# Antibody mutations at the surface of an HPr protein

The target is an HPr family phosphocarrier protein from Eubacteriales. The binder is an antibody Fv, with heavy (HC) and light (LC) chains each numbered sequentially.

Target sequence: MRQFSYKVNDKLGIHARPANALAKMAKKYECRIELKKGNEGVDMKKMMAMMKLNIHCGEAVQVVLEGADEDKAYSEVSEYFQNNI

Starting Fv: VH: DVQLQESGPSLVKPSQTLSLTCSVTGDSVTSQGWSWIRKFPGNRLEYMGYVSSSGSAKYNPSLKSRISITRDTSKNQYYLDLNSVTTEDTATYYCANDEFDYWGQGTLVTVSA VL: DIVLTQSPATLSVTPGNSVSLSCRASQSVEFVLHWYQQKSHESPRLLIKFADELESGIPSRFSGSGSGTDFTLSINSVETEDFGMYFCQQLFPSPDTFGGGTKLEIK

Backbone model:
């Protein structure tokens, strides 16, 4: 299992464009990838589920990755957060 | 593989509560969010609300506090309750997943005295 | 609430010809817009998601375009099986809303 926390810097939060990019990225991997806000977690492969978390600028989120390809997924997803979110 | 099936009464009297069940097969009701949509006579569609994978619900403000969407994870079902119905609530009711790629066949509910 | 205005209300076409259906939003919905087909006595069928992504199993003669407030569903070389109602849905911002529909019928 891999995981990281991240404080959102994008002034629009996790809006439609980054949610779409994350969903397409997550679908490349077989592992489970979960995006969490507080106690609410959603499947990162589901764009609308992520948008319905309503994550705003300055909020902290957690990403949890678990499965055979979790290390590759962790590297790509964490890099996307650092560079785009 | 995912299939949704609505069930419940086809006739409800005004002022009563309309209660519908959506049975989910091919996936767990906890794996994603699940929605209710209705289609009025005249082809107008209305999104009613959803229940999330964690069990929390969110509703269209147009239905105010008349609506409740709940689920039963042991039966793999989720539910619609619409209180204080009027003839204006006559519609075909659909269940669908939160990505809207799977829909039930729909069930017509008539509200009539 | 976001109002989605679909035009035309009815579109008559000879099979083999191409058509475009319009959906206009009262304010920006970015690209978070879906297109559905609904035939008589059937549930809605998702055709296009997020403005331009073709749903799996949908024929490639269907395509979507647009962003912000103006969206188009195109059907290249209409088949007899394509006749029915077409709806757009915006999924952001809340609450979700649907357009009034375009009826595609044989000329």
């Amino acid at each position: 299992m891999r995981q990281f926390s991240y404080k959102v810097n994008d002034k629009l939060g996790i809006h439609a464009r980054p949610a779409n990019a994350l969903a397409k990225m997550a679908k490349k991997y077989e592992c489970r990838i979960e995006l969490k806000k507080g106690n609410e977690g959603v499947d990162m492969k589901k764009m609308m589920a992520m948008m319905k978390l309503n994550i705003h600028c300055g909020e902290a989120v957690q990403v949890v990755l678990e499965g055979a390809d979790e290390d590759k997924a962790y590297s790509e997803v964490s890099e996307y957060f650092q560079n785009n979110i | 593989d995912v299939q949704l099936q609505e069930s419940g009464p086809s006739l409800v009297k005004p002022s009563q509560t309309l209660s519908l069940t959506c049975s989910v097969t091919g996936d767990s009701v906890t794996s994603q969010g699940w929605s209710w949509i209705r289609k009025f006579p005249g082809n107008r569609l209305e999104y009613m609300g959803y229940v999330s994978s964690s069990g929390s619900a969110k509703y269209n403000p147009s239905l105010k506090s008349r609506i409740s969407i709940t689920r039963d994870t042991s039966k793999n079902q989720y539910y619609l309750d619409l209180n204080s119905v009027t003839t204006e609530d006559t519609a075909t009711y659909y269940c669908a997943n939160d990505e809207f790629d799977y829909w039930g066949q729909g069930t017509l509910v008539t509200v009539s005295a | 609430d976001i109002v989605l205005t679909q035009s035309p209300a009815t579109l008559s076409v000879t099979p083999g010809n191409s058509v475009s259906l319009s959906c206009r939003a009262s304010q920006s919905v970015e690209f978070v817009l879906h297109w559905y087909q609904q035939k008589s006595h059937e549930s809605p069928r998702l055709l296009i998601k997020f403005a331009d992504e073709l749903e799996s199993g949908i024929p490639s003669r269907f395509s979507g375009s647009g962003s912000g407030t103006d969206f188009t569903l195109s059907i290249n070389s209409v088949e007899t099986e394509d006749f029915g109602m077409y709806f757009c849905q915006q999924l952001f911002p809340s609450p979700d809303t649907f357009g009034g529909g375009t009826k595609l019928e044989i000329k």

The site spans two helical stretches of the target, one carrying A16, R17, N20 and K24, the other M47, M48, A49, M51 and K52. Beside them lie strand residues G41 to D43 and loop residues H15, K46 and N54. At the start, the LC meets the methionines and the A16 helix, while the HC reaches K46, M48 and K52.

Every structure and outcome here is computed, with no assay behind it. Each trial mutates the incumbent, the best design so far, and is judged against it. Binder residues carry an HC or LC label, and unlabelled residues belong to the target.

## Around M48 and K52

Trial 1 makes LC L91I in CDR-L3, where the leucine rests against M48. The mutation is predicted to impair binding, and the variant cannot be placed reliably on the target. Isoleucine is just as hydrophobic but branches closer to the backbone, so shape probably matters here.

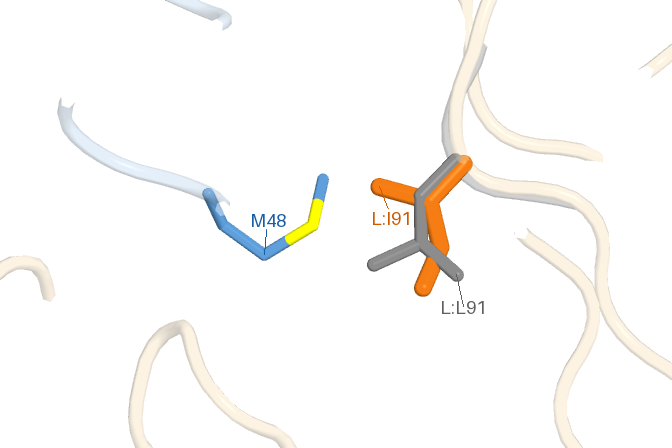
LC L91I beside target M48, with the old side chain in gray, the new one in orange and target residues in blue. Dashes in these pictures mark polar contacts in a single prediction; the text follows the consensus of the predictions, so the two can differ.

Trial 2 pairs HC Y50R in CDR-H2 with LC L91Q. The tyrosine lies against K52, and the leucine against M48. The modelled interaction gets much weaker, with no dependable pose. Arginine would bring a positive charge toward a lysine, and glutamine a polar group toward a methionine, so either could be responsible.

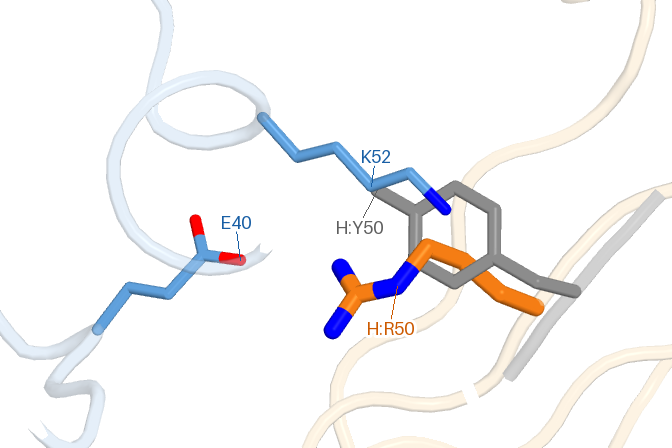
HC Y50R, with target E40 and K52.

Trial 3 replaces the same K52 and M48 partners through HC Y50N and LC L91Y. This pair is expected to reduce affinity sharply. The binding geometry is again uncertain. Asparagine offers less surface to K52 and tyrosine may crowd M48, but their effects cannot be separated.

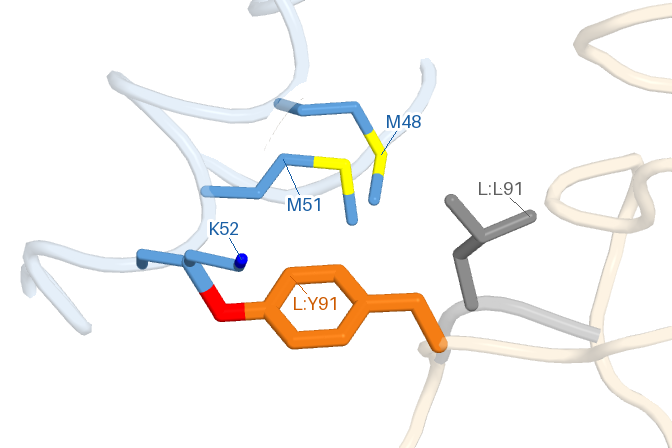
LC L91Y, with target M48, M51 and K52.

Trial 4 tests HC D98N in CDR-H3, where the aspartate touches K52 and forms a salt bridge with it. The change is predicted to be neutral, so the incumbent stays. Asparagine keeps the contact without the charge, while new backbone hydrogen bonds link HC S53 to G41 and HC E99 to A49. Either these offset the lost bridge, or the bridge contributes little.

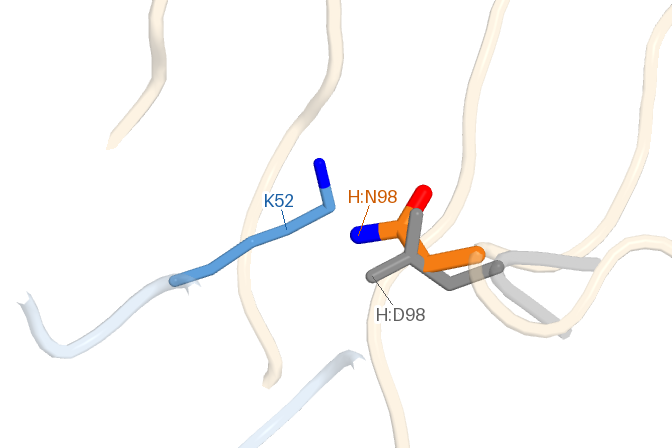
HC D98N, with target K52.

In trial 5, HC Y50V alone replaces the ring that lies against K52. Predicted affinity falls, and no trustworthy pose emerges. A plausible reading is that valine is too short to cover the lysine's hydrocarbon stem and has no polar group to engage its tip.

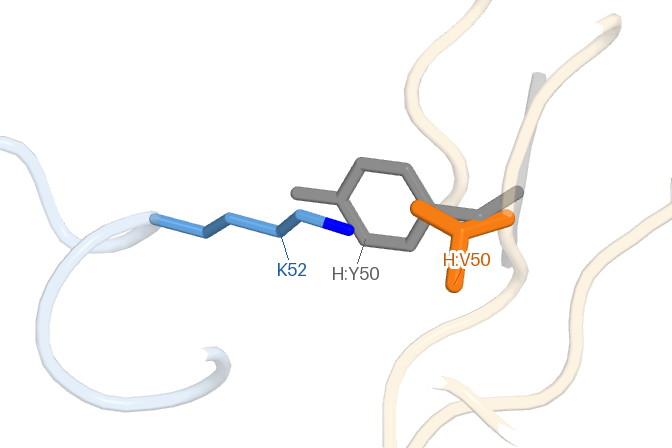
HC Y50V, with target K52.

## The methionine patch and its border

Trial 6 combines LC F50L in CDR-L2 with LC S94H in CDR-L3. The phenylalanine touches M47 and M48, whereas the serine has no consistent target partner. Together the mutations are predicted to improve binding, and both pass into the new incumbent. LC L50 touches only M47, and LC H94 makes no lasting contact. A smaller side chain may fit the methionines more comfortably, although this trial cannot assign the credit.

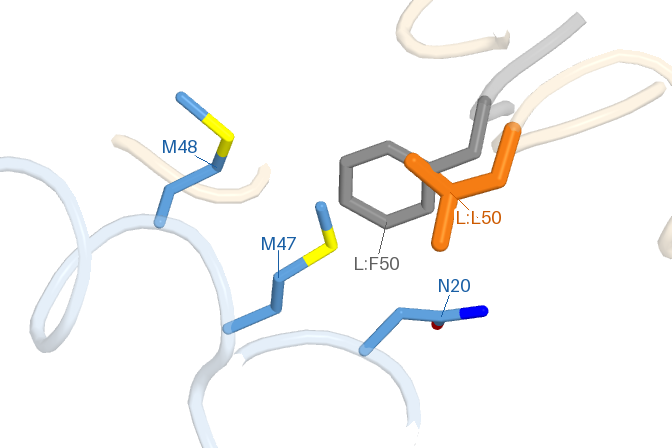
LC F50L, with target N20, M47 and M48.

Trial 7 introduces HC D98T, removing the aspartate's salt bridge to K52. It is expected to enhance affinity and is carried forward. Threonine lies against K52, and LC V32 picks up a contact with M48. Since asparagine is neutral at this position, losing the charge is unlikely to be the whole explanation. Threonine's compact, branched shape may let the neighbouring loops settle better.

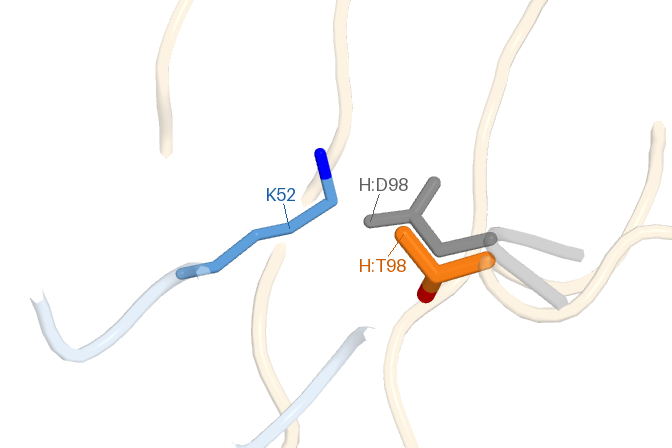
HC D98T, with target K52.

Trial 8 makes LC D96V in CDR-L3, where the aspartate only grazes K52. The modelled interaction gets stronger, and the valine joins the incumbent. It has no persistent target contact itself, but LC F92 now reaches M48. The benefit therefore looks indirect, perhaps from a shift in the loop or from removing a poorly paired charge near a hydrophobic patch.

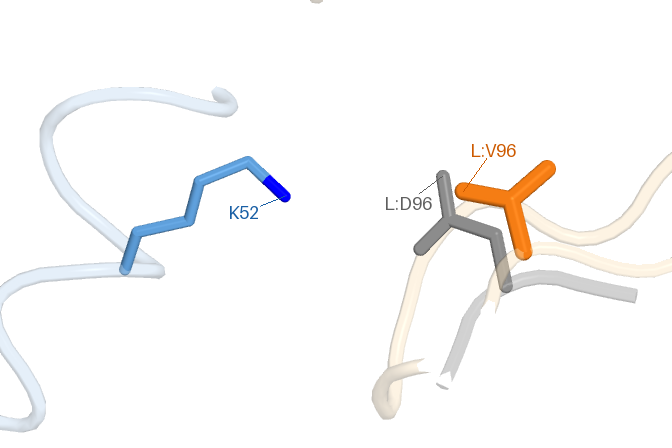
LC D96V, with target K52.

Trial 9 changes two neighbours, with LC L91G and LC F92L. The original leucine contacts M48, and the phenylalanine spans M48 and M51. The pair is predicted to be strongly deleterious, leaving the pose unresolved. Both mutations take hydrophobic surface away from the methionines, and glycine may also loosen the loop. Their separate shares are unknown.

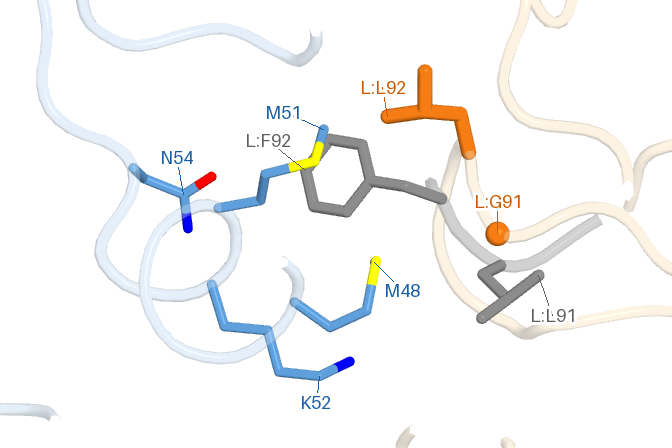
LC L91G and LC F92L laid onto the incumbent's pose, with target M48, M51, K52 and N54.

## The G41 strand and the A16 helix

Trial 10 places HC S53N in CDR-H2, where serine brushes G41 and V42. Predicted binding is essentially unchanged, and the mutation is not kept. Asparagine does form a hydrogen bond to the G41 backbone. At the edge of an interface, such a bond may simply replace one made with water.

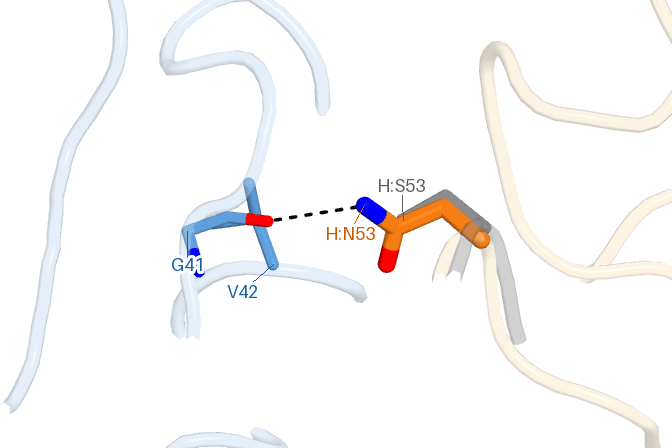
HC S53N, with target G41 and V42.

Trial 11 tests LC F31Q in CDR-L1, where the ring sits against A16, R17, N20 and M47. A large reduction in affinity is expected. Glutamine hydrogen-bonds to R17, and N20 gains a contact from LC L50 and a hydrogen bond from LC E53, but LC V32 loses M48. The new interactions apparently cannot replace a broad aromatic face that joins the two helical stretches.

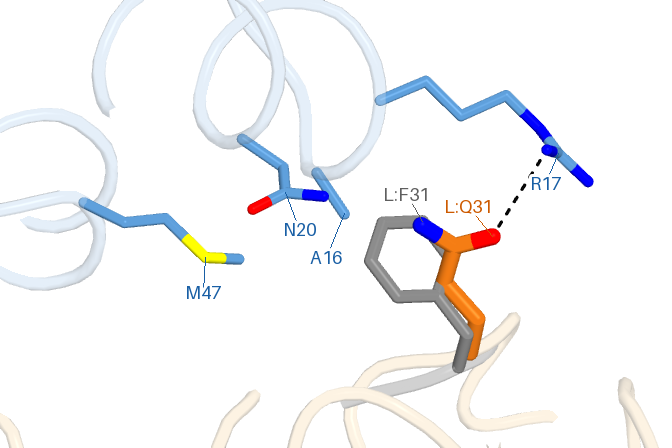
LC F31Q, with target A16, R17, N20 and M47.

In trial 12, LC L50F restores the starting phenylalanine in place of the leucine that touches M47. This is predicted to impair binding severely. The ring contacts both M47 and M48, and LC E53 hydrogen-bonds to N20, but HC Q32 loses K46. The extra bulk may shift the Fv at the expense of the HC side. Because LC H94 remains, this reversal isolates a predicted preference for leucine in the current background and suggests that it contributes to the gain in trial 6.

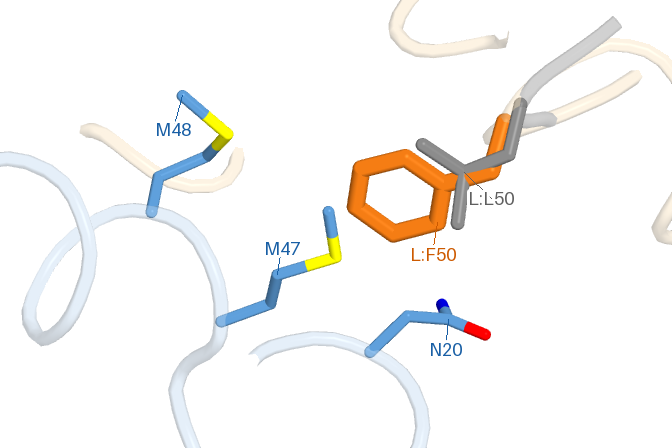
LC L50F, with target N20, M47 and M48.

Trial 13 combines LC E30Y in CDR-L1 with LC L50R. The glutamate skims H15 and A16, and the leucine meets M47. The modelled interaction becomes far weaker. Tyrosine finds no stable partner, while arginine keeps M47 and hydrogen-bonds to N20 but brings its positive charge close to K24. That repulsion is a likely cost, though the loss of LC E30 may also count.

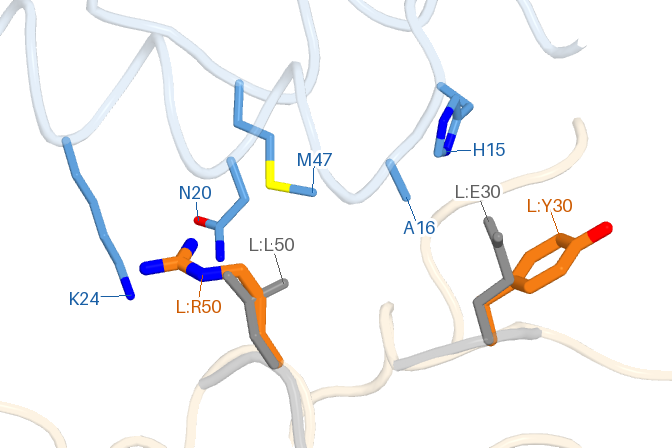
LC L50R and LC E30Y, with target H15, A16, N20, K24 and M47.

## The K46 to A49 segment and the surrounding rim

Trial 14 makes HC E99Y in CDR-H3. The glutamate lies against K46 and M48 and hydrogen-bonds to the backbone of M47, M48 and A49. The mutation is predicted to be highly deleterious, and the variant has no reliable placement. Backbone NH groups at the start of a helix suit a carboxylate well, and a bulky phenol is unlikely to reproduce that fit.

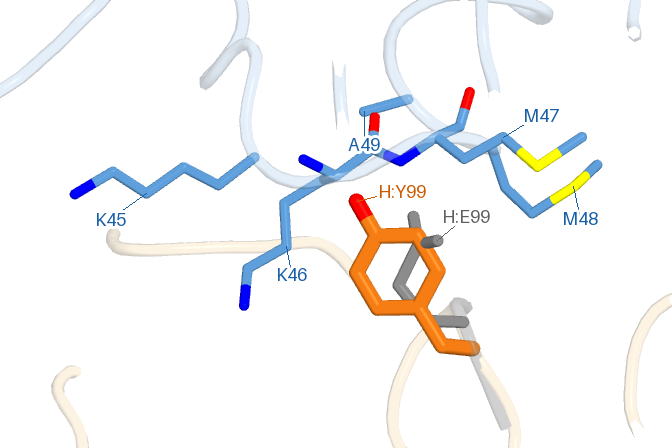
HC E99Y laid onto the incumbent's pose, with target K45, K46, M47, M48 and A49.

Trial 15 introduces HC S31Y in CDR-H1, where serine makes only glancing contact with D43. The predicted effect is neutral, leaving the incumbent in place. Tyrosine's contact with D43 is just as marginal, so the added ring probably stays mostly in solvent.

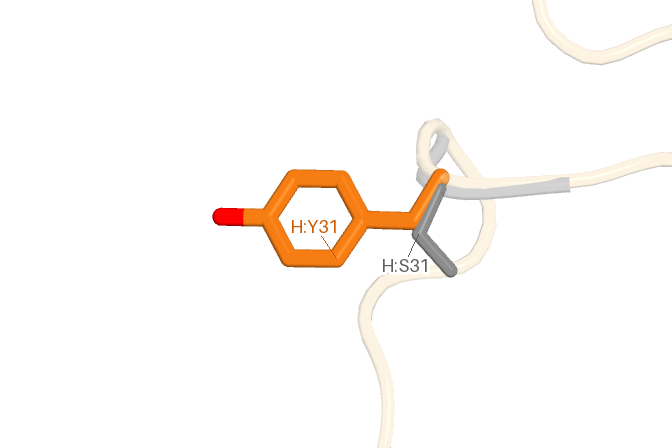
HC S31Y, with no target residue close enough to be drawn.

Trial 16 pairs LC E30W with LC F92I. The glutamate is at the fringe of H15 and A16, while the phenylalanine covers M48 and M51. The combination is expected to reduce affinity greatly. Tryptophan reaches L12 and H15, but isoleucine retains only M51. LC F31 also loses M47, and LC V32 loses M48. A gain at the rim seems a poor trade for these central contacts, although neither mutation is tested alone.

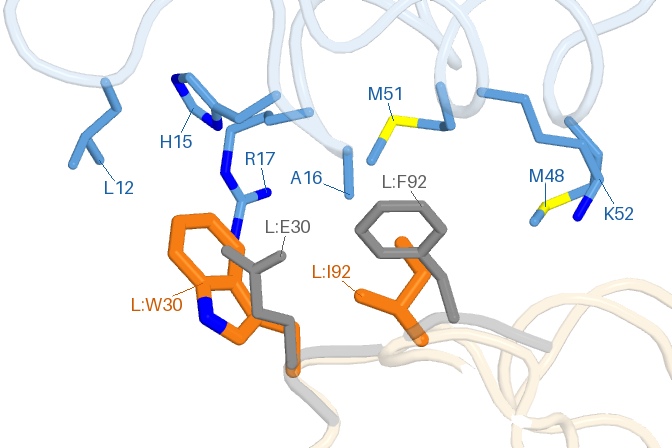
LC F92I and LC E30W, with target L12, H15, A16, R17, M48, M51 and K52.

Trial 17 uses HC E99I to replace the glutamate that touches K46 and M48 and bonds to the M47 to A49 backbone. Binding is predicted to suffer badly, and the pose is uncertain. Isoleucine's side chain cannot accept hydrogen bonds. Taken with the tyrosine result, this suggests that the position depends on the carboxylate's polar interactions, which hydrophobic surface does not replace.

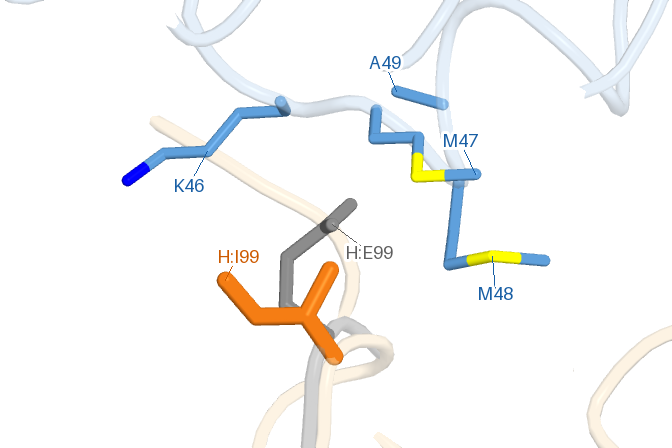
HC E99I laid onto the incumbent's pose, with target K46, M47, M48 and A49.

Trial 18 makes HC Y50D, exchanging the ring against K52 for an acid. Predicted affinity stays about level, and the incumbent keeps its tyrosine. Aspartate forms a salt bridge with K52. The lysine thus appears to accept either a ring along its stem or a charge at its tip. Valine offers neither, though it is tested in an earlier background.

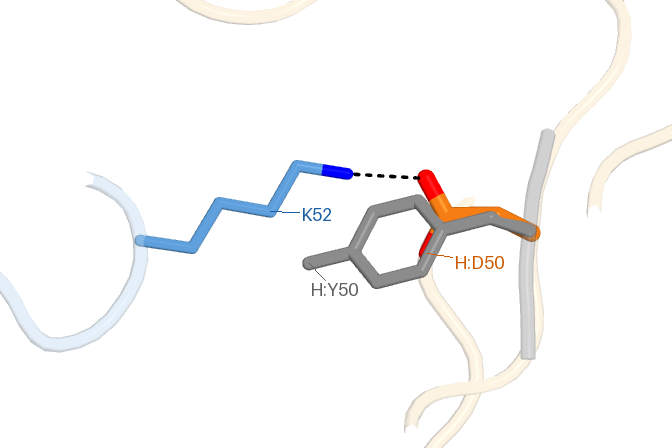
HC Y50D, with target K52.

## The resulting interface

The best design overall comes from trial 8 and carries HC D98T with LC F50L, LC S94H and LC D96V. It is predicted to bind far better than the starting Fv, and its interface is modelled with confidence.

Final Fv: VH: DVQLQESGPSLVKPSQTLSLTCSVTGDSVTSQGWSWIRKFPGNRLEYMGYVSSSGSAKYNPSLKSRISITRDTSKNQYYLDLNSVTTEDTATYYCANTEFDYWGQGTLVTVSA VL: DIVLTQSPATLSVTPGNSVSLSCRASQSVEFVLHWYQQKSHESPRLLIKLADELESGIPSRFSGSGSGTDFTLSINSVETEDFGMYFCQQLFPHPVTFGGGTKLEIK

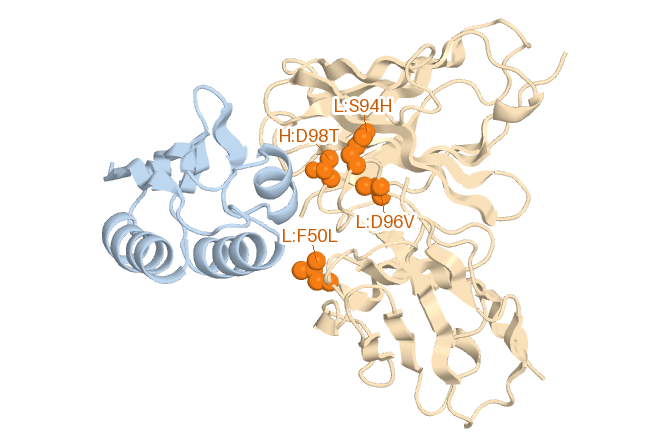
The whole final complex, with the target in pale blue, the binder in pale orange and side chains that differ from the start as orange spheres.

The predictions favor well-fitted hydrophobic cover over M47, M48 and M51. LC F31 supplies an aromatic face between M47 and the A16 helix, and leucine suits LC 50 better than phenylalanine. LC V32, LC L91 and LC F92 surround M48, with LC F92 also reaching M51. Even isoleucine is disfavored at LC 91, while the evidence for LC F92 comes only from paired mutations.

Among polar contacts, the predictions most clearly favor glutamate at HC 99, bonded to the M47 to A49 backbone. HC Q32 against K46 and the LC E53 salt bridge to K24 persist, but neither is tested directly. Near K52, tyrosine or aspartate serves at HC 50, whereas threonine at HC 98 and valine at LC 96 are preferred to the original aspartates.

The changes to avoid, on these predictions, are those that give up methionine cover, the LC F31 ring or the HC E99 carboxylate. Positive charge near K24 or K52 is also suspect, though it appears only in paired mutations. An extra hydrogen bond or a larger ring at the rim brings no predicted gain in these trials.